# An antibody Fv against an archaeal chorismate mutase

Target, chorismate mutase from a Theionarchaea archaeon: MTLKELREKIDEIDRQLLLLLEQRMVVVDDVRRIKHEQGLPIEDPEREKKVKNKKSSVLSPSDIEQIFDVIMSIAKHRQQEGL

Starting Fv: VH: EVQLVESGGGLVQPGGSLRLSCAASGFTVSKHHIHWVRQAPGKGLEWVAYIISLLDQISYADSVKGRFTISADTSKNTAYLQMNSLRAEDTAVYYCARPDSDSPNPGIFAYWGQGTLVTVSS VL: DIQMTQSPSSLSASVGDRVTITCRASQSVYRFLAWYQQKPGKAPKLLIYSASNLQSGVPSRFSGSRSGTDFTLTISSLQPEDFATYYCQQHFILPPTFGQGTKVEIK

The site was a helical stretch of the target from Glu8 to Asp30. VH covered its early part and VL its later part, between Gln23 and Asp30. Antibody residues carry a VH or VL label and are numbered sequentially along each chain; unlabelled residues belong to the target.

Nothing was tested at the bench: all structures and effects on binding came from computation. Each mutant was compared with its parent, the best design up to that point.

## 1. VH position 54

With VH leucine 54 to tyrosine, the Fv was predicted to bind less avidly. In CDR-H2, the leucine had packed against Glu8, Lys9 and Glu12, and its backbone had hydrogen-bonded to Lys9. The mutant could not be placed reliably, so a poor fit of the larger ring was only an inference.

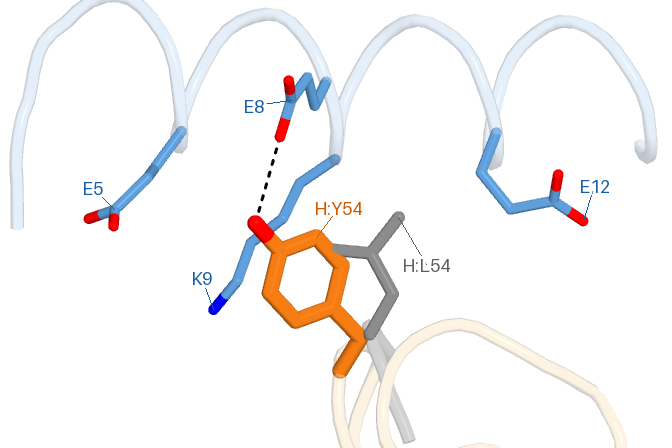
VH leucine 54 to tyrosine near Glu8, Lys9 and Glu12, with the old side chain gray, the new one orange and target residues blue. In every panel, a dashed line is a polar contact in that particular model; the description keeps to bonds found in a majority of the models.

## 2. VL position 32

VL phenylalanine 32 to tyrosine ranked above the parent in predicted binding and was carried forward. The CDR-L1 phenylalanine had rested on Gln23 and Val26. Tyrosine packed on Glu22 and Gln23 and hydrogen-bonded to Glu22, although VH Asn105 loosened its contact with Leu19. The added hydroxyl, a good donor for a carboxylate, probably explained the gain.

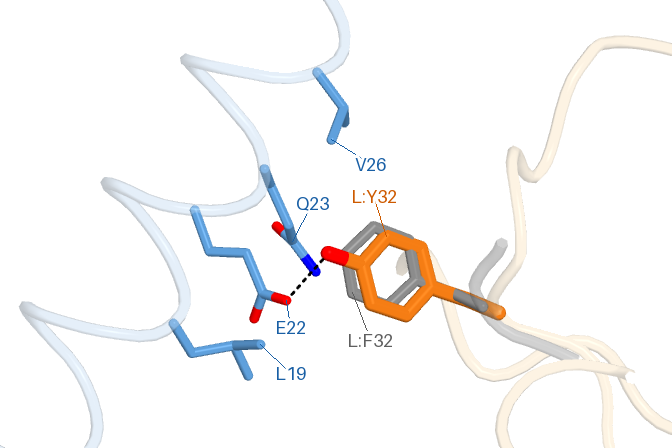
VL phenylalanine 32 to tyrosine beside Glu22, Gln23 and Val26.

## 3. VH position 54

VH leucine 54 to asparagine probably left the Fv binding far less tightly, according to the model. No dependable pose emerged. Leucine could lie against the aliphatic stems of Glu8, Lys9 and Glu12, which a short polar amide would presumably cover poorly.

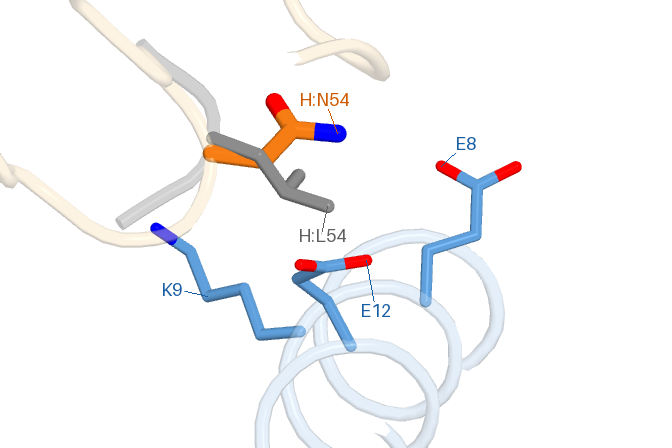
VH leucine 54 to asparagine, laid onto the parent's pose, near Glu8, Lys9 and Glu12.

## 4. VL position 32

With VL tyrosine 32 to asparagine, much weaker binding was expected, and the mutant's position was uncertain. Asparagine can donate hydrogen bonds, but it likely lacked both the reach to Glu22 and the ring that had packed on Glu22 and Gln23.

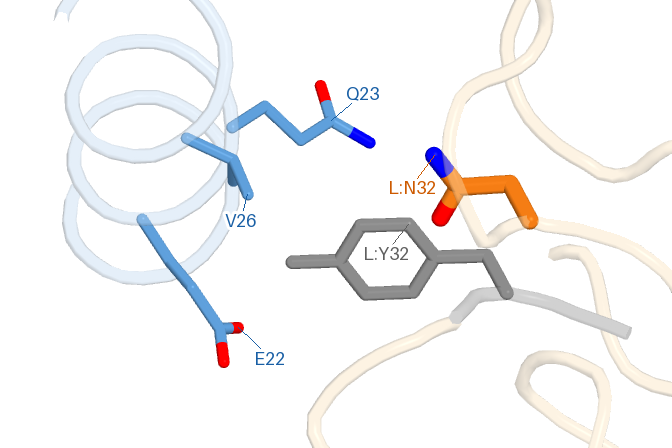
VL tyrosine 32 to asparagine with Glu22, Gln23 and Val26.

## 5. VH positions 55 and 106

VH leucine 55 to glutamate plus VH proline 106 to aspartate fell far below the parent in predicted binding, with no trustworthy pose. VH Leu55 had packed on Lys9, Glu12 and Ile13, while VH Pro106 had grazed Leu19. Placing acids beside Glu12 and hydrophobic side chains could have been costly, as could freeing the proline's backbone.

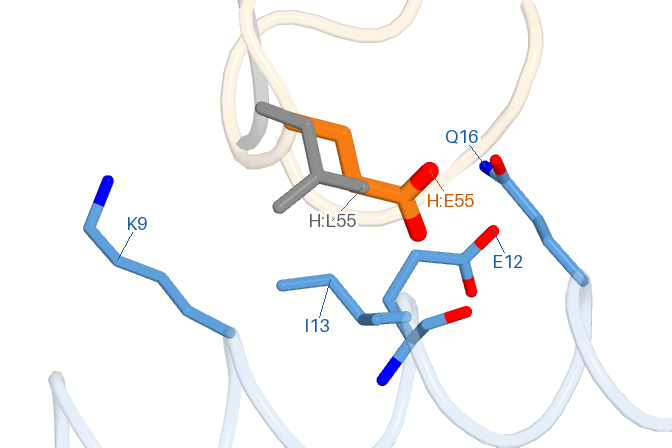
VH leucine 55 to glutamate, laid onto the parent's pose, near Lys9, Glu12, Ile13 and Gln16.

## 6. VH positions 55 and 57

VH leucine 55 to isoleucine with VH glutamine 57 to threonine probably weakened binding greatly, by the model's estimate. The complex was not reliably placed. Isoleucine branches nearer the backbone and might have fitted Lys9, Glu12 and Ile13 badly, while threonine might have been too short for glutamine's hydrogen bond to Gln16.

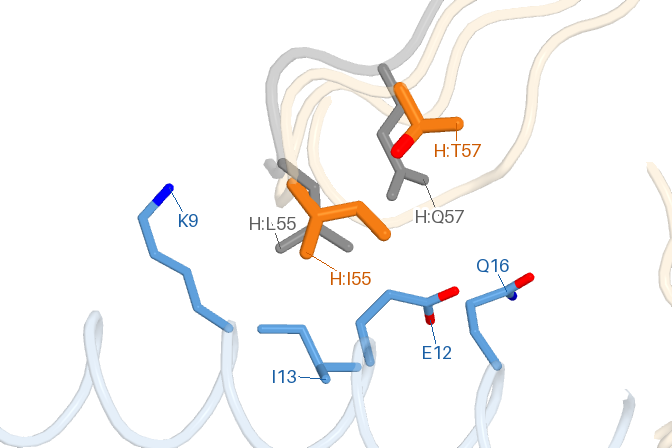
VH leucine 55 to isoleucine and VH glutamine 57 to threonine near Lys9, Glu12, Ile13 and Gln16.

## 7. VH position 31 and VL position 92

With VH lysine 31 to serine and VL phenylalanine 92 to glutamine, the Fv was predicted to bind far less avidly, and its pose was unresolved. Serine could not replace the lysine's salt bridge to Glu8. In CDR-L3, the phenylalanine had packed on Gln23 and bonded to it through the backbone. Either substitution could have contributed.

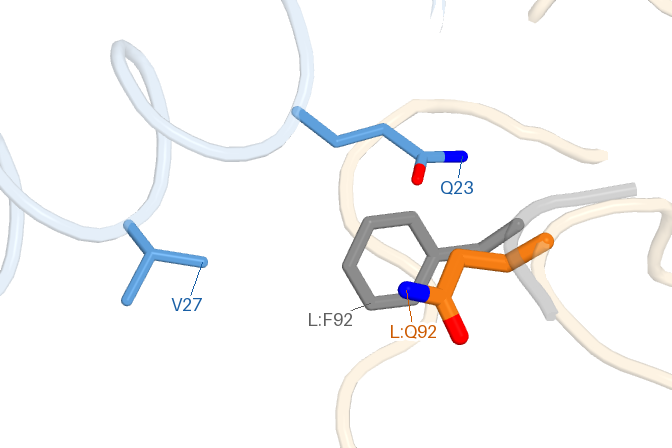
VL phenylalanine 92 to glutamine near Gln23 and Val27.

## 8. VH position 101 and VL position 30

VH serine 101 to threonine plus VL tyrosine 30 to histidine ranked below the parent in computed binding, without a credible pose. The serine had made no stable contact. The tyrosine had covered Val26, Val27 and Asp30 and hydrogen-bonded to Asp30, so the smaller, more polar histidine was the likelier, though unproven, cause.

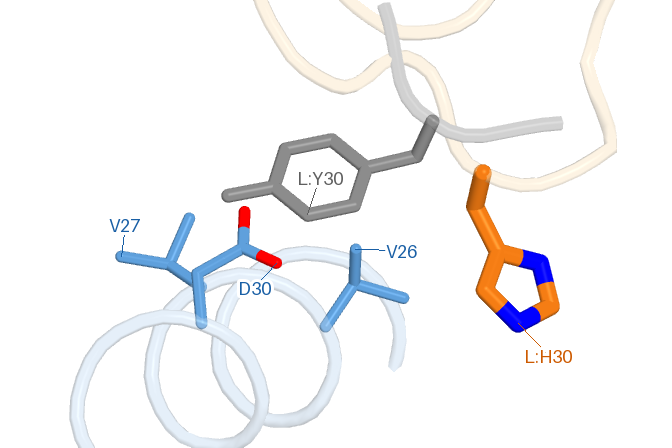
VL tyrosine 30 to histidine beside Val26, Val27 and Asp30.

## 9. VH positions 31 and 54

VH lysine 31 to histidine with VH leucine 54 to tryptophan probably left binding far weaker, the model suggested. No reliable geometry was obtained. A mostly neutral histidine would be a poor salt-bridge partner for Glu8, and tryptophan may have been too bulky for leucine's place against Glu8, Lys9 and Glu12.

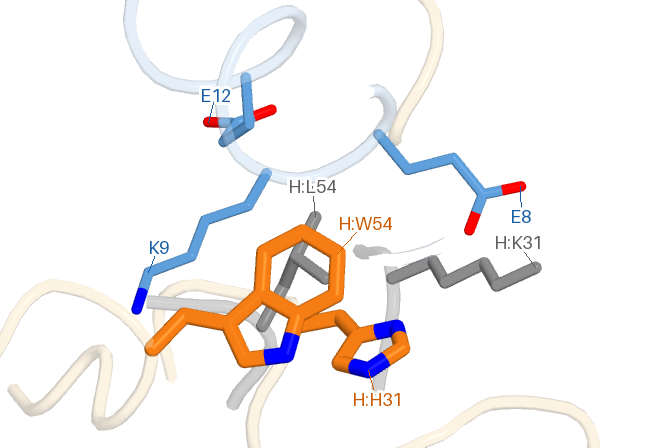
VH lysine 31 to histidine and VH leucine 54 to tryptophan near Glu8, Lys9 and Glu12.

## 10. VL position 30

With VL tyrosine 30 to valine, predicted binding dropped steeply and the pose became uncertain. Valine was hydrophobic but probably too short to span Val26 and Val27 as the ring had, and it had no hydroxyl for Asp30.

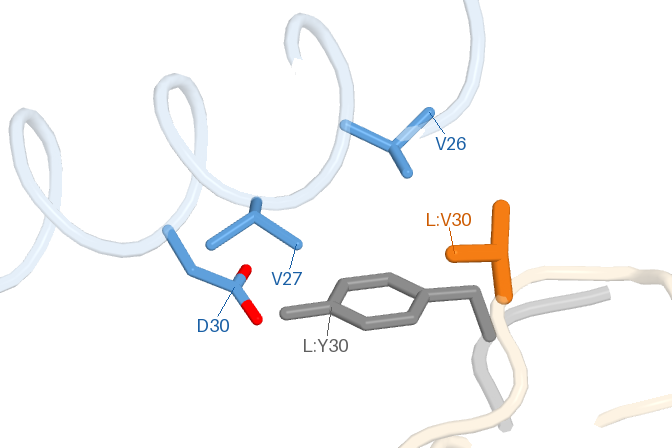
VL tyrosine 30 to valine, laid onto the parent's pose, near Val26, Val27 and Asp30.

## 11. VH positions 52 and 105

VH isoleucine 52 to leucine plus VH asparagine 105 to tyrosine outranked the parent in predicted binding, and both were kept. The old residues had only brushed the target. VH Leu52 now packed on Glu12, while VH Tyr105 in CDR-H3 packed on Leu19 and hydrogen-bonded to Glu22. VH Leu54 lost its packing on Glu8. Tyrosine suited these neighbouring hydrophobic and acidic residues, but its share of the gain was not isolated.

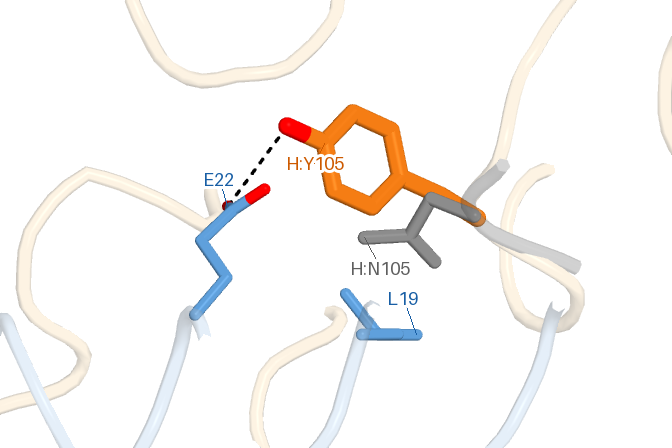
VH asparagine 105 to tyrosine beside Leu19 and Glu22.

## 12. VH positions 104 and 107

VH proline 104 to isoleucine with VH glycine 107 to arginine probably tightened binding in the model, and this mutant became the parent. Proline had just reached Leu19, whereas isoleucine packed on Arg15, Leu18 and Leu19. Arginine lightly touched Leu19 and Gln23, where glycine had made no steady contact, and VH Tyr105 gained packing on Glu22.

VL Tyr30 lost its packing and hydrogen bond with Asp30, and VL Phe92 lost its backbone bond to Gln23. Better coverage of the helix's middle seemed to outweigh those losses.

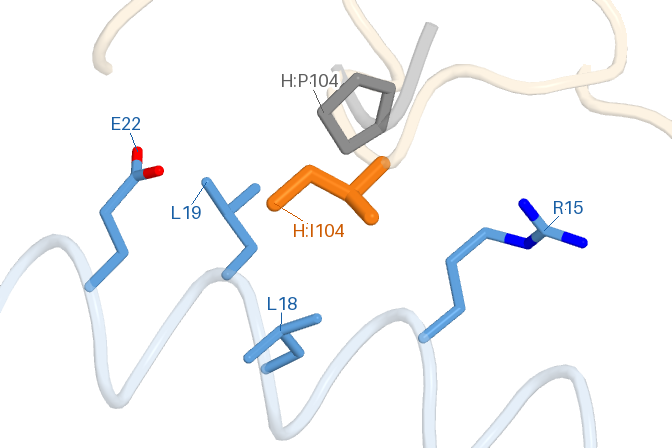
VH proline 104 to isoleucine among Arg15, Leu18, Leu19 and Glu22.

## 13. VH positions 57 and 103

With VH glutamine 57 to serine and VH serine 103 to aspartate, the Fv was expected to bind far less avidly and could not be placed with confidence. Shortening VH Gln57 again put its hydrogen bond to Gln16 at risk. VH Ser103 had only skimmed Arg15, and any attraction between aspartate and that arginine did not rescue the pair.

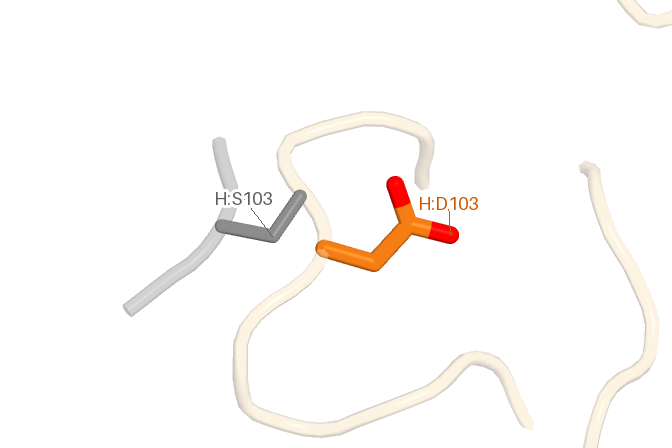
VH serine 103 to aspartate, with no target residue close enough to be drawn.

## 14. VL positions 30 and 93

VL tyrosine 30 to phenylalanine plus VL isoleucine 93 to threonine roughly matched the parent in predicted binding and was not adopted. Phenylalanine kept the packing on Val26 and Val27 and added Asp30, while VL Tyr32 lost packing on Glu22. Neither residue at VL position 93 made steady contact. With the Asp30 hydrogen bond already gone, the hydroxyl appeared dispensable.

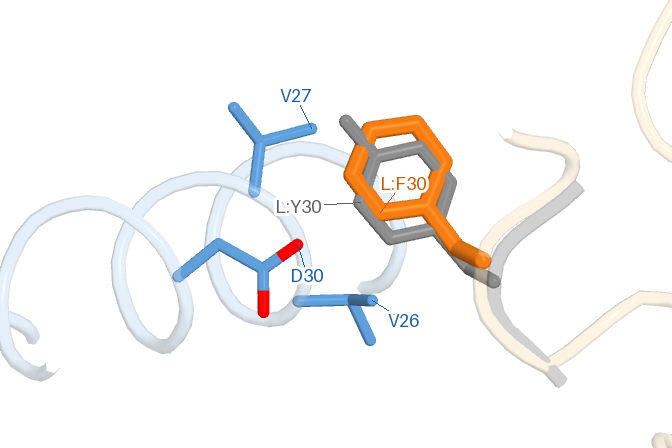
VL tyrosine 30 to phenylalanine against Val26, Val27 and Asp30.

## 15. VH position 104

VH isoleucine 104 to asparagine probably left the Fv binding less tightly, as modelled. Packing on Arg15, Leu18 and Leu19 dwindled to glancing contact, and VH Lys31 lost packing on Glu8. VL Tyr30 regained packing on Asp30 and VL Phe92 its backbone bond to Gln23, without compensating. This single substitution supported a role for hydrophobic bulk here.

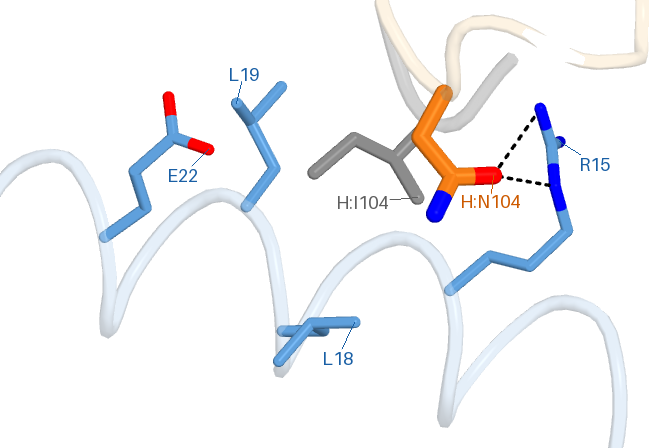
VH isoleucine 104 to asparagine near Arg15, Leu18 and Leu19.

## 16. VH position 107 and VL position 32

With VH arginine 107 to leucine and VL tyrosine 32 to phenylalanine, predicted binding weakened. Leucine lost arginine's light contacts with Leu19 and Gln23. Phenylalanine packed on Glu22, Gln23 and Val26 but could not hydrogen-bond to Glu22. The same VL contacts returned as in mutant 15. The result agreed with mutant 2 on the hydroxyl's value, although the arginine may also have mattered.

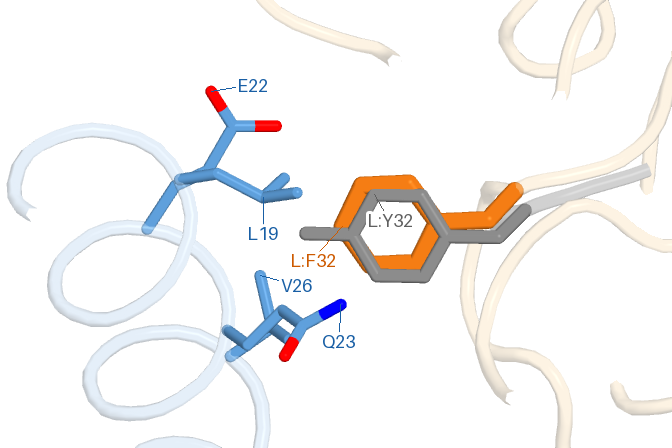
VL tyrosine 32 to phenylalanine beside Glu22, Gln23 and Val26.

## 17. VL position 92

VL phenylalanine 92 to glutamine, this time alone, ranked below the parent in computed binding. Glutamine scarcely reached Gln23, where the ring had packed, and a new backbone hydrogen bond from VH Ser101 to Arg15 did not offset this. Gln23 seemed to favor a broad surface over another amide.

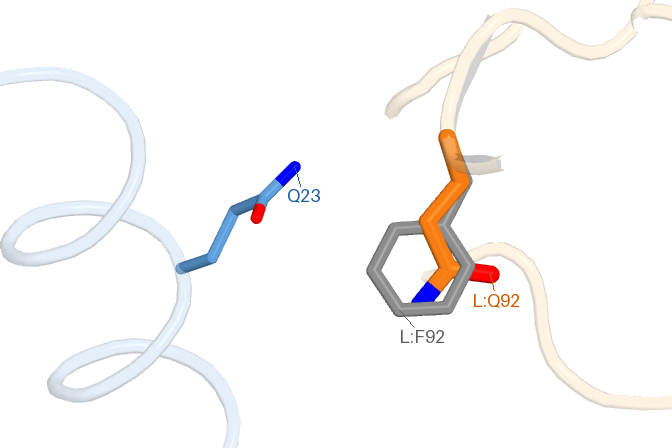
VL phenylalanine 92 to glutamine next to Gln23.

## 18. VL positions 30 and 92

VL tyrosine 30 to isoleucine with VL phenylalanine 92 to tyrosine probably loosened binding, by prediction. Isoleucine retained Val26 but lost Val27, whereas the new tyrosine packed on Gln23 as phenylalanine had. The contacts pointed to VL position 30, though the substitutions were not separated.

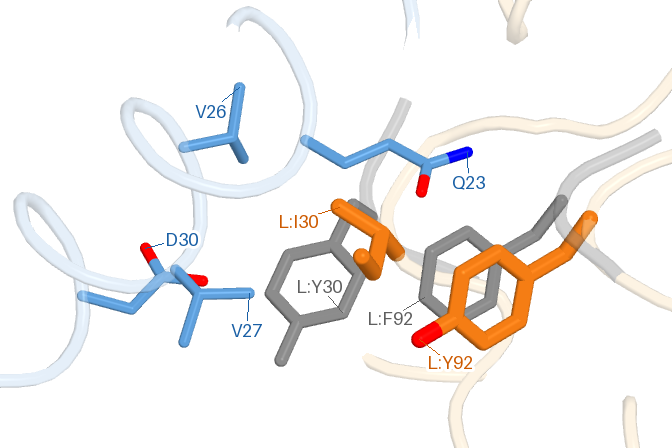
VL tyrosine 30 to isoleucine and VL phenylalanine 92 to tyrosine near Gln23, Val26, Val27 and Asp30.

## The final design and what the target favored

Mutant 12 was the best overall: VH: EVQLVESGGGLVQPGGSLRLSCAASGFTVSKHHIHWVRQAPGKGLEWVAYILSLLDQISYADSVKGRFTISADTSKNTAYLQMNSLRAEDTAVYYCARPDSDSIYPRIFAYWGQGTLVTVSS VL: DIQMTQSPSSLSASVGDRVTITCRASQSVYRYLAWYQQKPGKAPKLLIYSASNLQSGVPSRFSGSRSGTDFTLTISSLQPEDFATYYCQQHFILPPTFGQGTKVEIK

It carried VH Leu52, Ile104, Tyr105 and Arg107 together with VL Tyr32. Its predicted binding was far better than that of the starting Fv, with moderate confidence in the modelled interface.

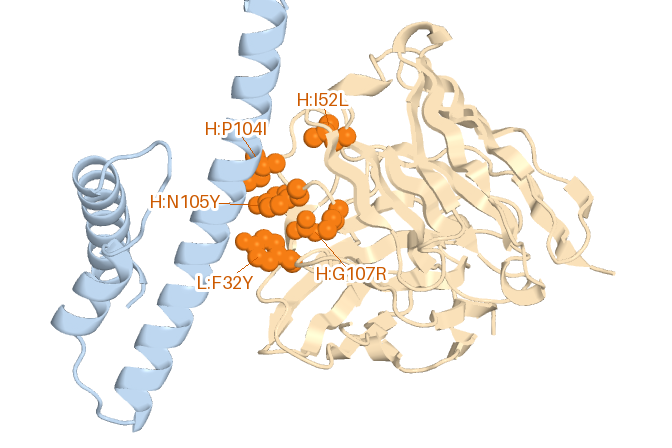
The final complex, with the target pale blue, the Fv pale orange and side chains that differ from the start as orange spheres.

The predictions favored hydrophobic coverage along the helix, with a few well-placed polar partners. In the middle, VH Ile104 covered Arg15, Leu18 and Leu19, VH Pro106 lay on Leu19, and tyrosines at VH 105 and VL 32 both hydrogen-bonded to Glu22. At the early end, leucines at VH 52, 54 and 55 packed over Lys9, Glu12 and Ile13. Long polar side chains flanked them, VH Lys31 pairing with Glu8 and VH Gln57 with Gln16, though these were changed only in double mutants. At the later end, the predictions favored a six-membered aromatic ring at VL 30 over Val26 and Val27, and phenylalanine at VL 92 against Gln23.

They argued against large aromatics at VH 54, small aliphatics at VL 30, and amides in place of the packing residues at VH 54, VH 104, VL 32 or VL 92. Less directly, they discouraged shortening VH Lys31 or VH Gln57 and adding acids to CDR-H2 or CDR-H3.